# Nanobody mutations against a SunI-like PH domain

The target was the sublancin immunity protein SunI-like PH domain-containing protein from Bacillaceae.

Target sequence: MEPKVIDDGQNIIIKWQFSKIVIPSEGIKEVLSDDTYGGNDPKALRIGFPYGSTDRVLLRTNEGNYLIYTSNPHTITKKLKKYVQ

Starting nanobody, numbered sequentially: QVQLQESGGGLVQPGGSLRLSCAASGSTISGYNLGWYRQVPGKERELVATIGTSGETYFADSARGRFTISRGNAKNTVYLQMNNLKPEDTAVYYCWSQNTYNLWDQTWGQGTQVTVSS

A model of the two together, with the target as the first chain:
Amino acid sequence: MEPKVIDDGQNIIIKWQFSKIVIPSEGIKEVLSDDTYGGNDPKALRIGFPYGSTDRVLLRTNEGNYLIYTSNPHTITKKLKKYVQ
Amino acid sequence: QVQLQESGGGLVQPGGSLRLSCAASGSTISGYNLGWYRQVPGKERELVATIGTSGETYFADSARGRFTISRGNAKNTVYLQMNNLKPEDTAVYYCWSQNTYNLWDQTWGQGTQVTVSS
């Protein structure tokens, strides 16, 4: 099971297990595939559970940074990049 | 909220073994995903192993086949068994937790030094 990323226009909602994080879409600063660093930002909140081939999307926002573990980083990056200021 | 304290580090010869422990307090670990990271001075912290609430595990390529991770829920502790240690395994090892009911609750321990040297 992977994190679910939901875009409702005003917010990005990231669901994982029994919790969620809600991020205003206007607060999204940067969306990067973090496949070269292997989850090496200790300050970023990790979302998802890494499986051997699961890639990462680094999401930088006004309120902090998130590492999203996903087998489909291109789709998540594309979904979120339209909000990058 | 959970607090984490690592122990079991030390000096060991190449080919040797160590067992790291991470004792948790403030909450039970049954609802937490848990893991171990390591850091060499001057480099960024890297994942070693994780174990989920259902016991599912993941290992970095450098650890796979040599390390095992386990939960001792009755002792509120997570373990990393490290076998066939190599000089490249020398690092500070950090315990990590992620609350499955509150993703903002992610915590690091203080670290324990592992040194593999002849």
């Amino acid at each position: 099971m992977e994190p679910k990323v939901i875009d409702d226009g005003q917010n990005i909602i990231i669901k994982w297990q029994f919790s969620k994080i809600v991020i205003p879409s206007e607060g999204i600063k940067e969306v990067l595939s973090d496949d070269t660093y292997g989850g090496n930002d200790p300050k970023a909140l990790r979302i998802g559970f890494p499986y051997g081939s699961t890639d990462r999307v680094l999401l930088r926002t006004n309120e902090g940074n998130y590492l999203i573990y996903t087998s489909n980083p291109h789709t998540i990056t594309k979904k979120l990049k339209k909000y990058v200021q | 909220q959970v607090q984490l304290q690592e122990s079991g580090g030390g000096l060991v010869q190449p080919g040797g073994s160590l067992r790291l422990s991470c004792a948790a307090s403030g909450s039970t670990i049954s609802g937490y995903n848990l893991g171990w990271y390591r850091q060499v001075p001057g480099k960024e912290r890297e994942l070693v192993a994780t174990i989920g609430t259902s016991g599912e595990t993941y290992f970095a390529d450098s650890a796979r086949g040599r390390f095992t991770i386990s939960r001792g829920n009755a002792k509120n502790t997570v373990y990393l068994q490290m076998n066939n240690l190599k000089p490249e395994d020398t690092a500070v090892y950090y315990c990590w937790s992620q609350n499955t009911y509150n993703l903002w609750d992610q915590t690091w321990g203080q670290g324990t030094q592992v040194t593999v040297s002849s």

All structures and binding changes described here were computed, not measured.

## Round 1: T50S, I51P, T100I, L103E

In the nanobody's CDR2, T50 packed against target F49, which I51 only grazed. In CDR3, T100 contacted target Q17 and paired backbones with F18, while L103 lay against W16, S19 and I21. Predicted affinity was far lower, and no reliable complex emerged. A charge beside hydrophobic W16 and I21 may have been costly, as may proline's backbone restriction.

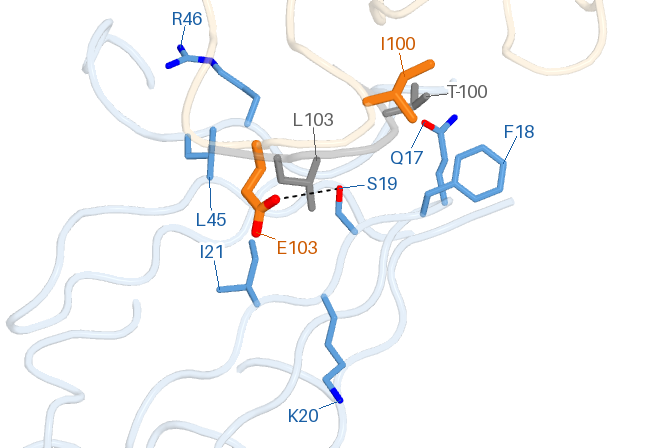
L103E and T100I near target Q17, F18 and I21, with old side chains gray, new ones orange and target residues blue. Throughout, dashed lines are the polar contacts of just the one model drawn; the discussion ignores those that don't recur across predictions.

## Round 2: Q106M

CDR3 residue Q106 rested against target L45 and R46 and hydrogen-bonded to the R46 backbone. This mutation alone was predicted to weaken binding sharply. The binding mode became uncertain; a long, nonpolar side chain may fit poorly beside this target strand.

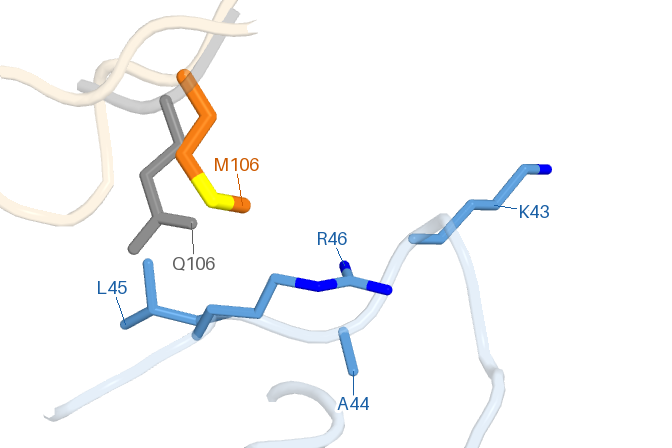
Q106M beside target A44, L45 and R46.

## Round 3: N33A, G52D, L103N

CDR1 residue N33 hydrogen-bonded to target Q17 and contacted F49, which the nanobody's G52 brushed. L103 covered the target's W16/I21 patch. The mutations were expected to reduce affinity greatly. No dependable pose remained, possibly because alanine lacks a hydrogen-bonding side chain and asparagine offers little hydrophobic surface.

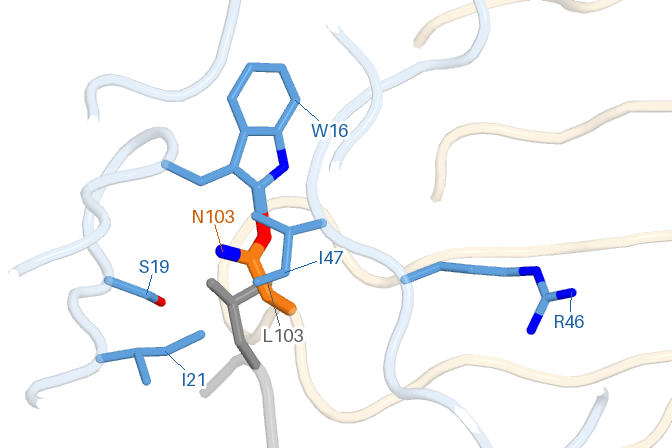
L103N near target W16, S19 and I21.

## Round 4: N33H, E56S, Y58D

N33 bonded to target Q17; in CDR2, E56 leaned on target F49 and Y58 on target P50, Y51 and G52. Predicted affinity was lower. Without a trustworthy complex, no single mutation could be blamed.

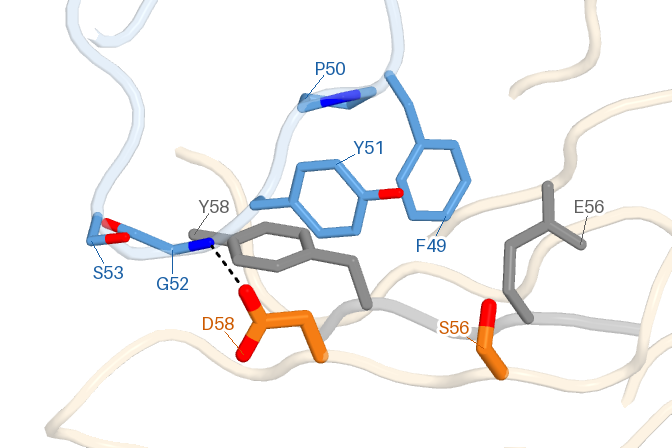
Y58D and E56S by target F49, P50 and Y51.

## Round 5: Y58G

The ring of Y58 lay against the target's P50–G52 loop. Removing it was predicted to strengthen binding, and the variant became the parent sequence. G58 only skimmed target P50, suggesting that tyrosine had crowded the loop more than it had gripped it.

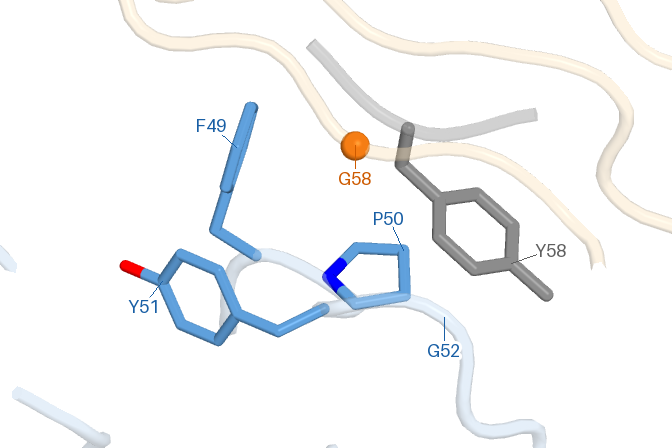
Y58G beside target P50, Y51 and G52.

## Round 6: N33G, Q98L, T100L, N102L

N33 and T100 engaged target Q17, and T100 also paired with F18. In CDR3, Q98 hydrogen-bonded to target W16 and the R46 backbone, while N102 grazed S19. The set was predicted to diminish binding. L98 and L100 both packed against target W16 and F49, but this apparently did not repay the hydrogen bonds lost at nanobody positions 33, 98 and 100.

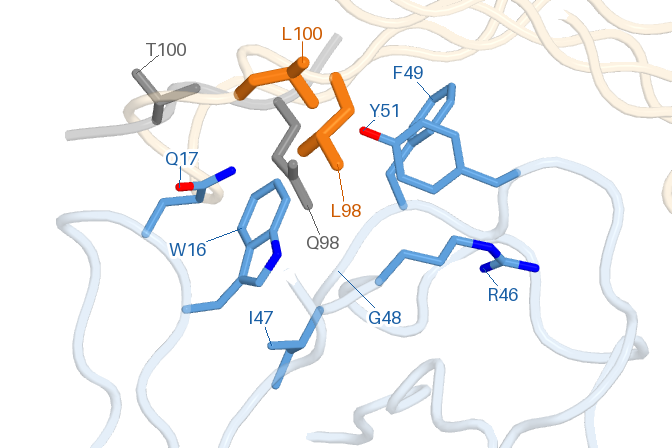
Q98L and T100L near target W16, Q17 and F49.

## Round 7: N33T

The N33 amide hydrogen-bonded to target Q17. With threonine there, predicted affinity was lower. T33 packed against target F49 instead, and CDR3 lost hydrogen bonds to W16, S19 and R46, although others formed. The branched side chain may have been poorly placed to reach Q17.

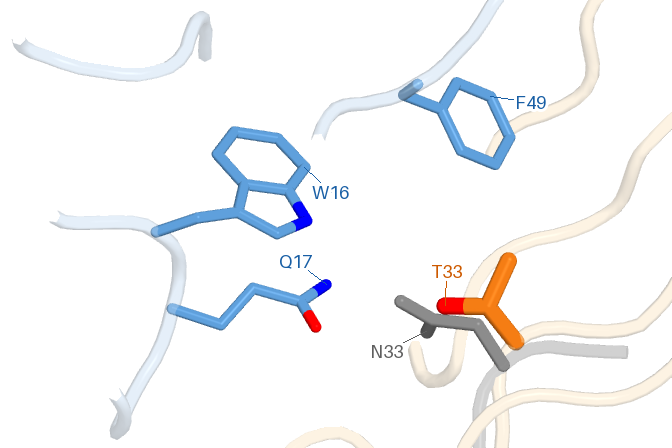
N33T near target W16, Q17 and F49.

## Round 8: E56N, F59E, Q106F

In the parent sequence, E56 had no stable contact, F59 brushed target G52, and Q106 lay along target L45 and R46. These mutations were expected to reduce affinity substantially. The nanobody could not be placed reliably; phenylalanine at 106 may have shared methionine's difficulty.

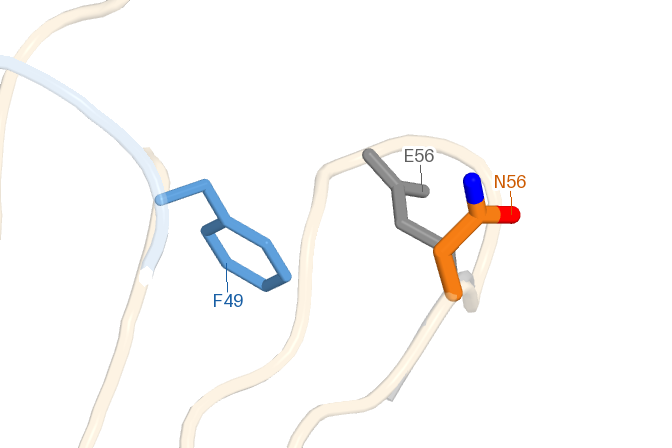
E56N near target F49, with the variant superimposed on the earlier pose.

## Round 9: T57I, N102D, L103Q

T57 in CDR2 made no lasting contact, N102 grazed target S19, and L103 packed against W16, S19 and I21. The combination was predicted to weaken binding. Q103 hydrogen-bonded to target S19 and still reached I21, but left W16, and the bonds from nanobody N33 and Q98 to Q17 and W16 disappeared. Polar contacts at 103 seemed a poor substitute for covering the tryptophan.

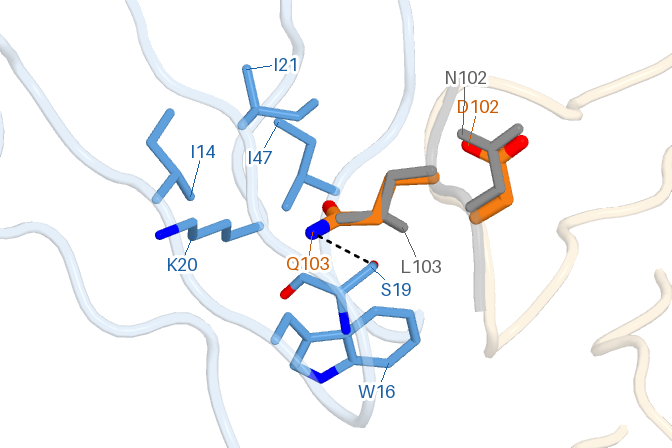
L103Q and N102D near target W16, S19 and I21.

## Round 10: N33S, T100V, W104R

N33 bonded to target Q17, T100 contacted Q17 and the F18 backbone, and CDR3 residue W104 packed against I21, L45 and Y66. Together, the mutations were predicted to boost binding, and all were carried forward. S33 retained the Q17 bond, while V100 kept the backbone pairing and added packing against F18. R104 still lay on target I21 but also formed a salt bridge with E63 and a hydrogen bond to Y66. Arginine's aliphatic stem and charged tip plausibly suited this mixed surface, though its contribution was not isolated.

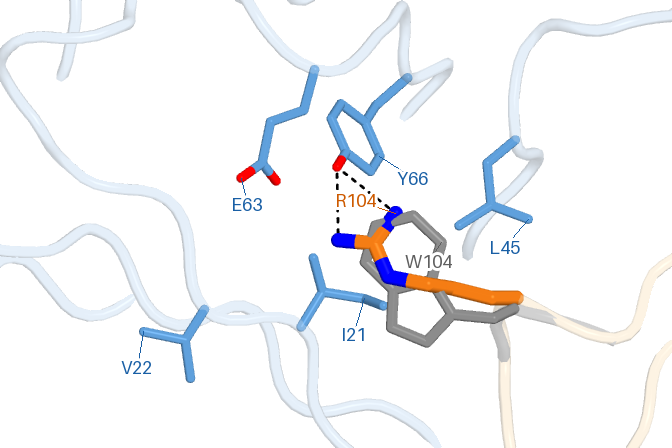
W104R among target I21, L45, E63 and Y66.

## Round 11: T50I, T57S, G58L, L103W

T50 rested on target F49, T57 and G58 skimmed Y51, and L103 covered W16, S19 and I21. Predicted affinity was much lower. W103 touched a broader stretch of the target and L58 packed against F49 and Y51, but V100 lost its pairing with target F18 and R104 left I21. The added bulk probably displaced CDR3.

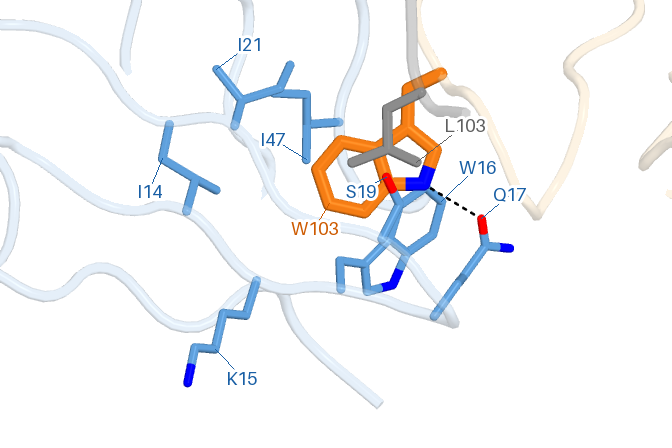
L103W among target I14, W16, I21 and I47.

## Round 12: Q106V

Q106 packed against target L45 and hydrogen-bonded to the A44 and R46 backbones. Valine left predicted affinity essentially unchanged, and the parent sequence was retained. V106 kept only the L45 contact, so those hydrogen bonds appeared dispensable here. Methionine's earlier penalty may therefore have reflected length or shape, although the parent sequence had since changed.

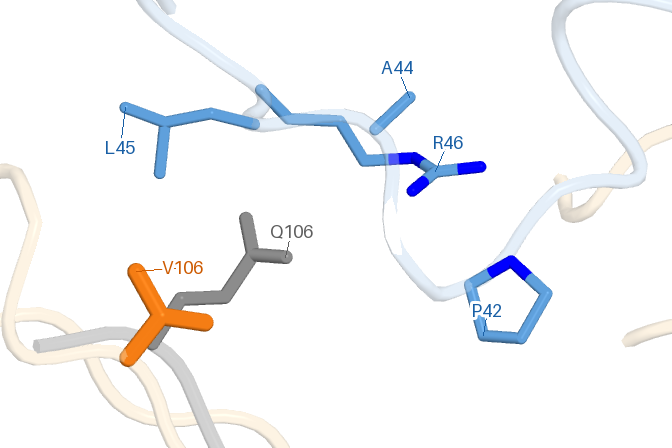
Q106V beside target A44, L45 and R46.

## Round 13: S33H, R104W, Q106M

S33 bonded to target Q17, R104 to E63 and Y66, and Q106 to the A44 and R46 backbones. The mutations were predicted to diminish binding severely. No convincing complex formed. Tryptophan could not sustain the salt bridge, and methionine had already been unfavorable alone.

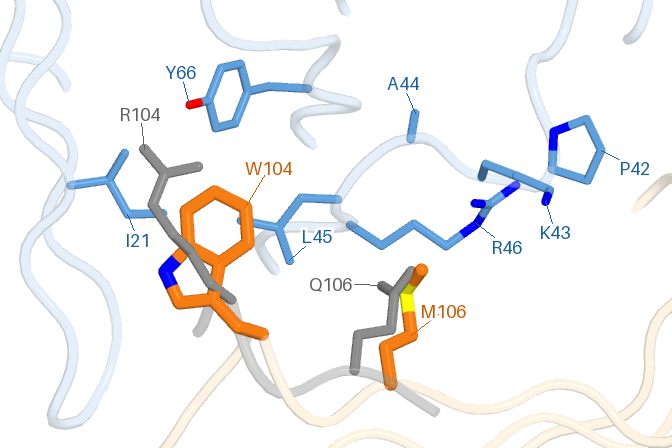
R104W and Q106M near target I21, L45, R46 and Y66.

## Round 14: Y101T, L103R, R104G

CDR3 residue Y101 packed against target F18, L103 against W16 and I21, and R104 paired with E63. Predicted affinity was far lower, with the pose unresolved. Removing an aromatic ring and a salt bridge while placing charge on a hydrophobic patch likely undermined CDR3.

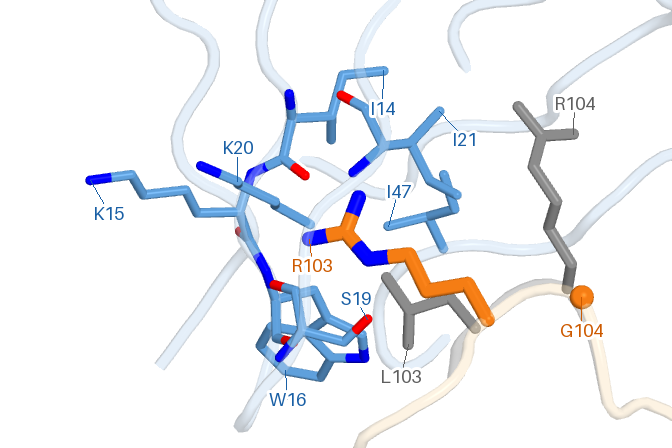
L103R and R104G near target W16, S19 and I21, with the variant superimposed on the earlier pose.

## Round 15: N102T, L103W, Q106M

N102 grazed target S19, L103 lay on W16 and I21, and Q106 on L45. This set was expected to reduce affinity markedly. Its placement was uncertain, consistent with the earlier results for variants carrying W103 or M106.

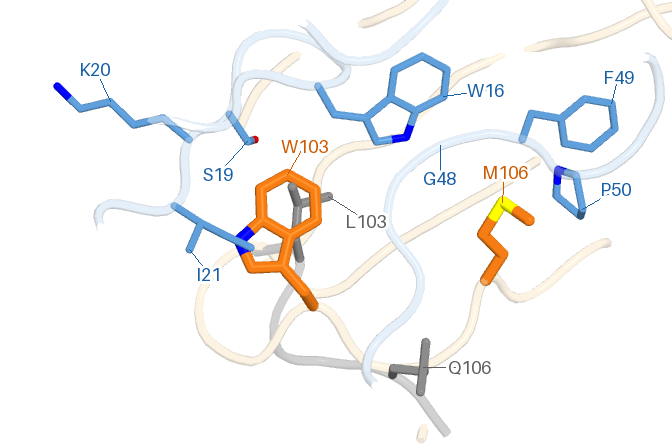
L103W and Q106M, shown with target W16, I21 and F49.

## Round 16: G31N, L34V, S54G, E56R

G31 and L34 in CDR1, like S54 and E56 in CDR2, had no persistent target contact. The mutations were expected to enhance affinity and were kept. None of the new residues made steady contact either, but nanobody L47 and T50 gained packing against target Y51, and T50 also hydrogen-bonded to it. An indirect adjustment of the loops was possible; the contacts did not reveal which mutation mattered.

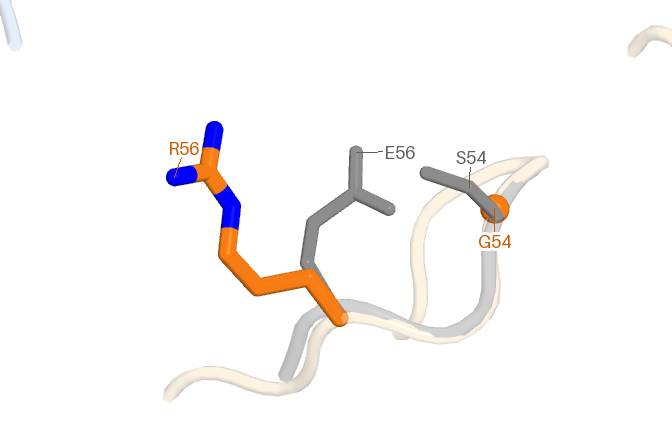
E56R and S54G, with the earlier nanobody superimposed on the new pose and no target residue close enough to draw.

## What the predictions favored

The best design combined the mutations from rounds 5, 10 and 16. Its predicted affinity was far higher than that of the starting nanobody, and its interface was modelled with confidence.

Final sequence: QVQLQESGGGLVQPGGSLRLSCAASGSTISNYSVGWYRQVPGKERELVATIGTGGRTGFADSARGRFTISRGNAKNTVYLQMNNLKPEDTAVYYCWSQNVYNLRDQTWGQGTQVTVSS

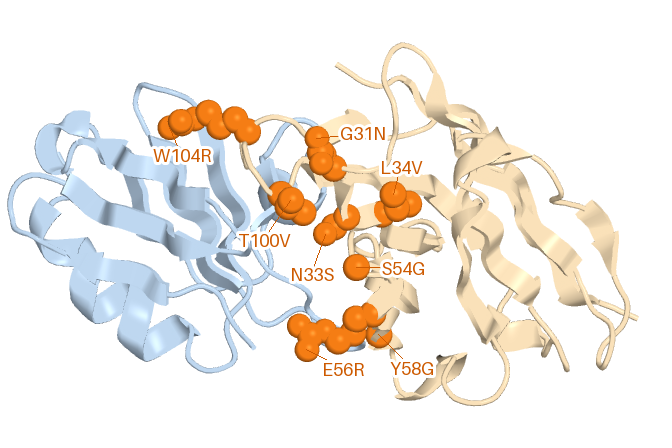
The final complex, with the target pale blue, the nanobody pale orange and side chains differing from the start as orange spheres.

CDR3 carried much of the modelled interface. The predictions favored valine at 100 and an aromatic residue at 101 against target F18, leucine at 103 on W16 and I21, and arginine at 104 spanning I21, E63 and Y66. Q98 and S33 supplied hydrogen bonds around target Q17. Position 106 accepted glutamine or valine against target L45, with nanobody W108 nearby on P42 and R46. Nanobody L47 and T50 held the target's F49–Y51 loop, where glycine at 58 was preferred to tyrosine.

The predictions argued against methionine at 106 and threonine at 33. Charged, polar or oversized residues at 103 also fared poorly, though only ever in combination with other mutations. Overall, they favored side chains that preserved CDR3's backbone pairing and matched the local chemistry over those that simply added contact.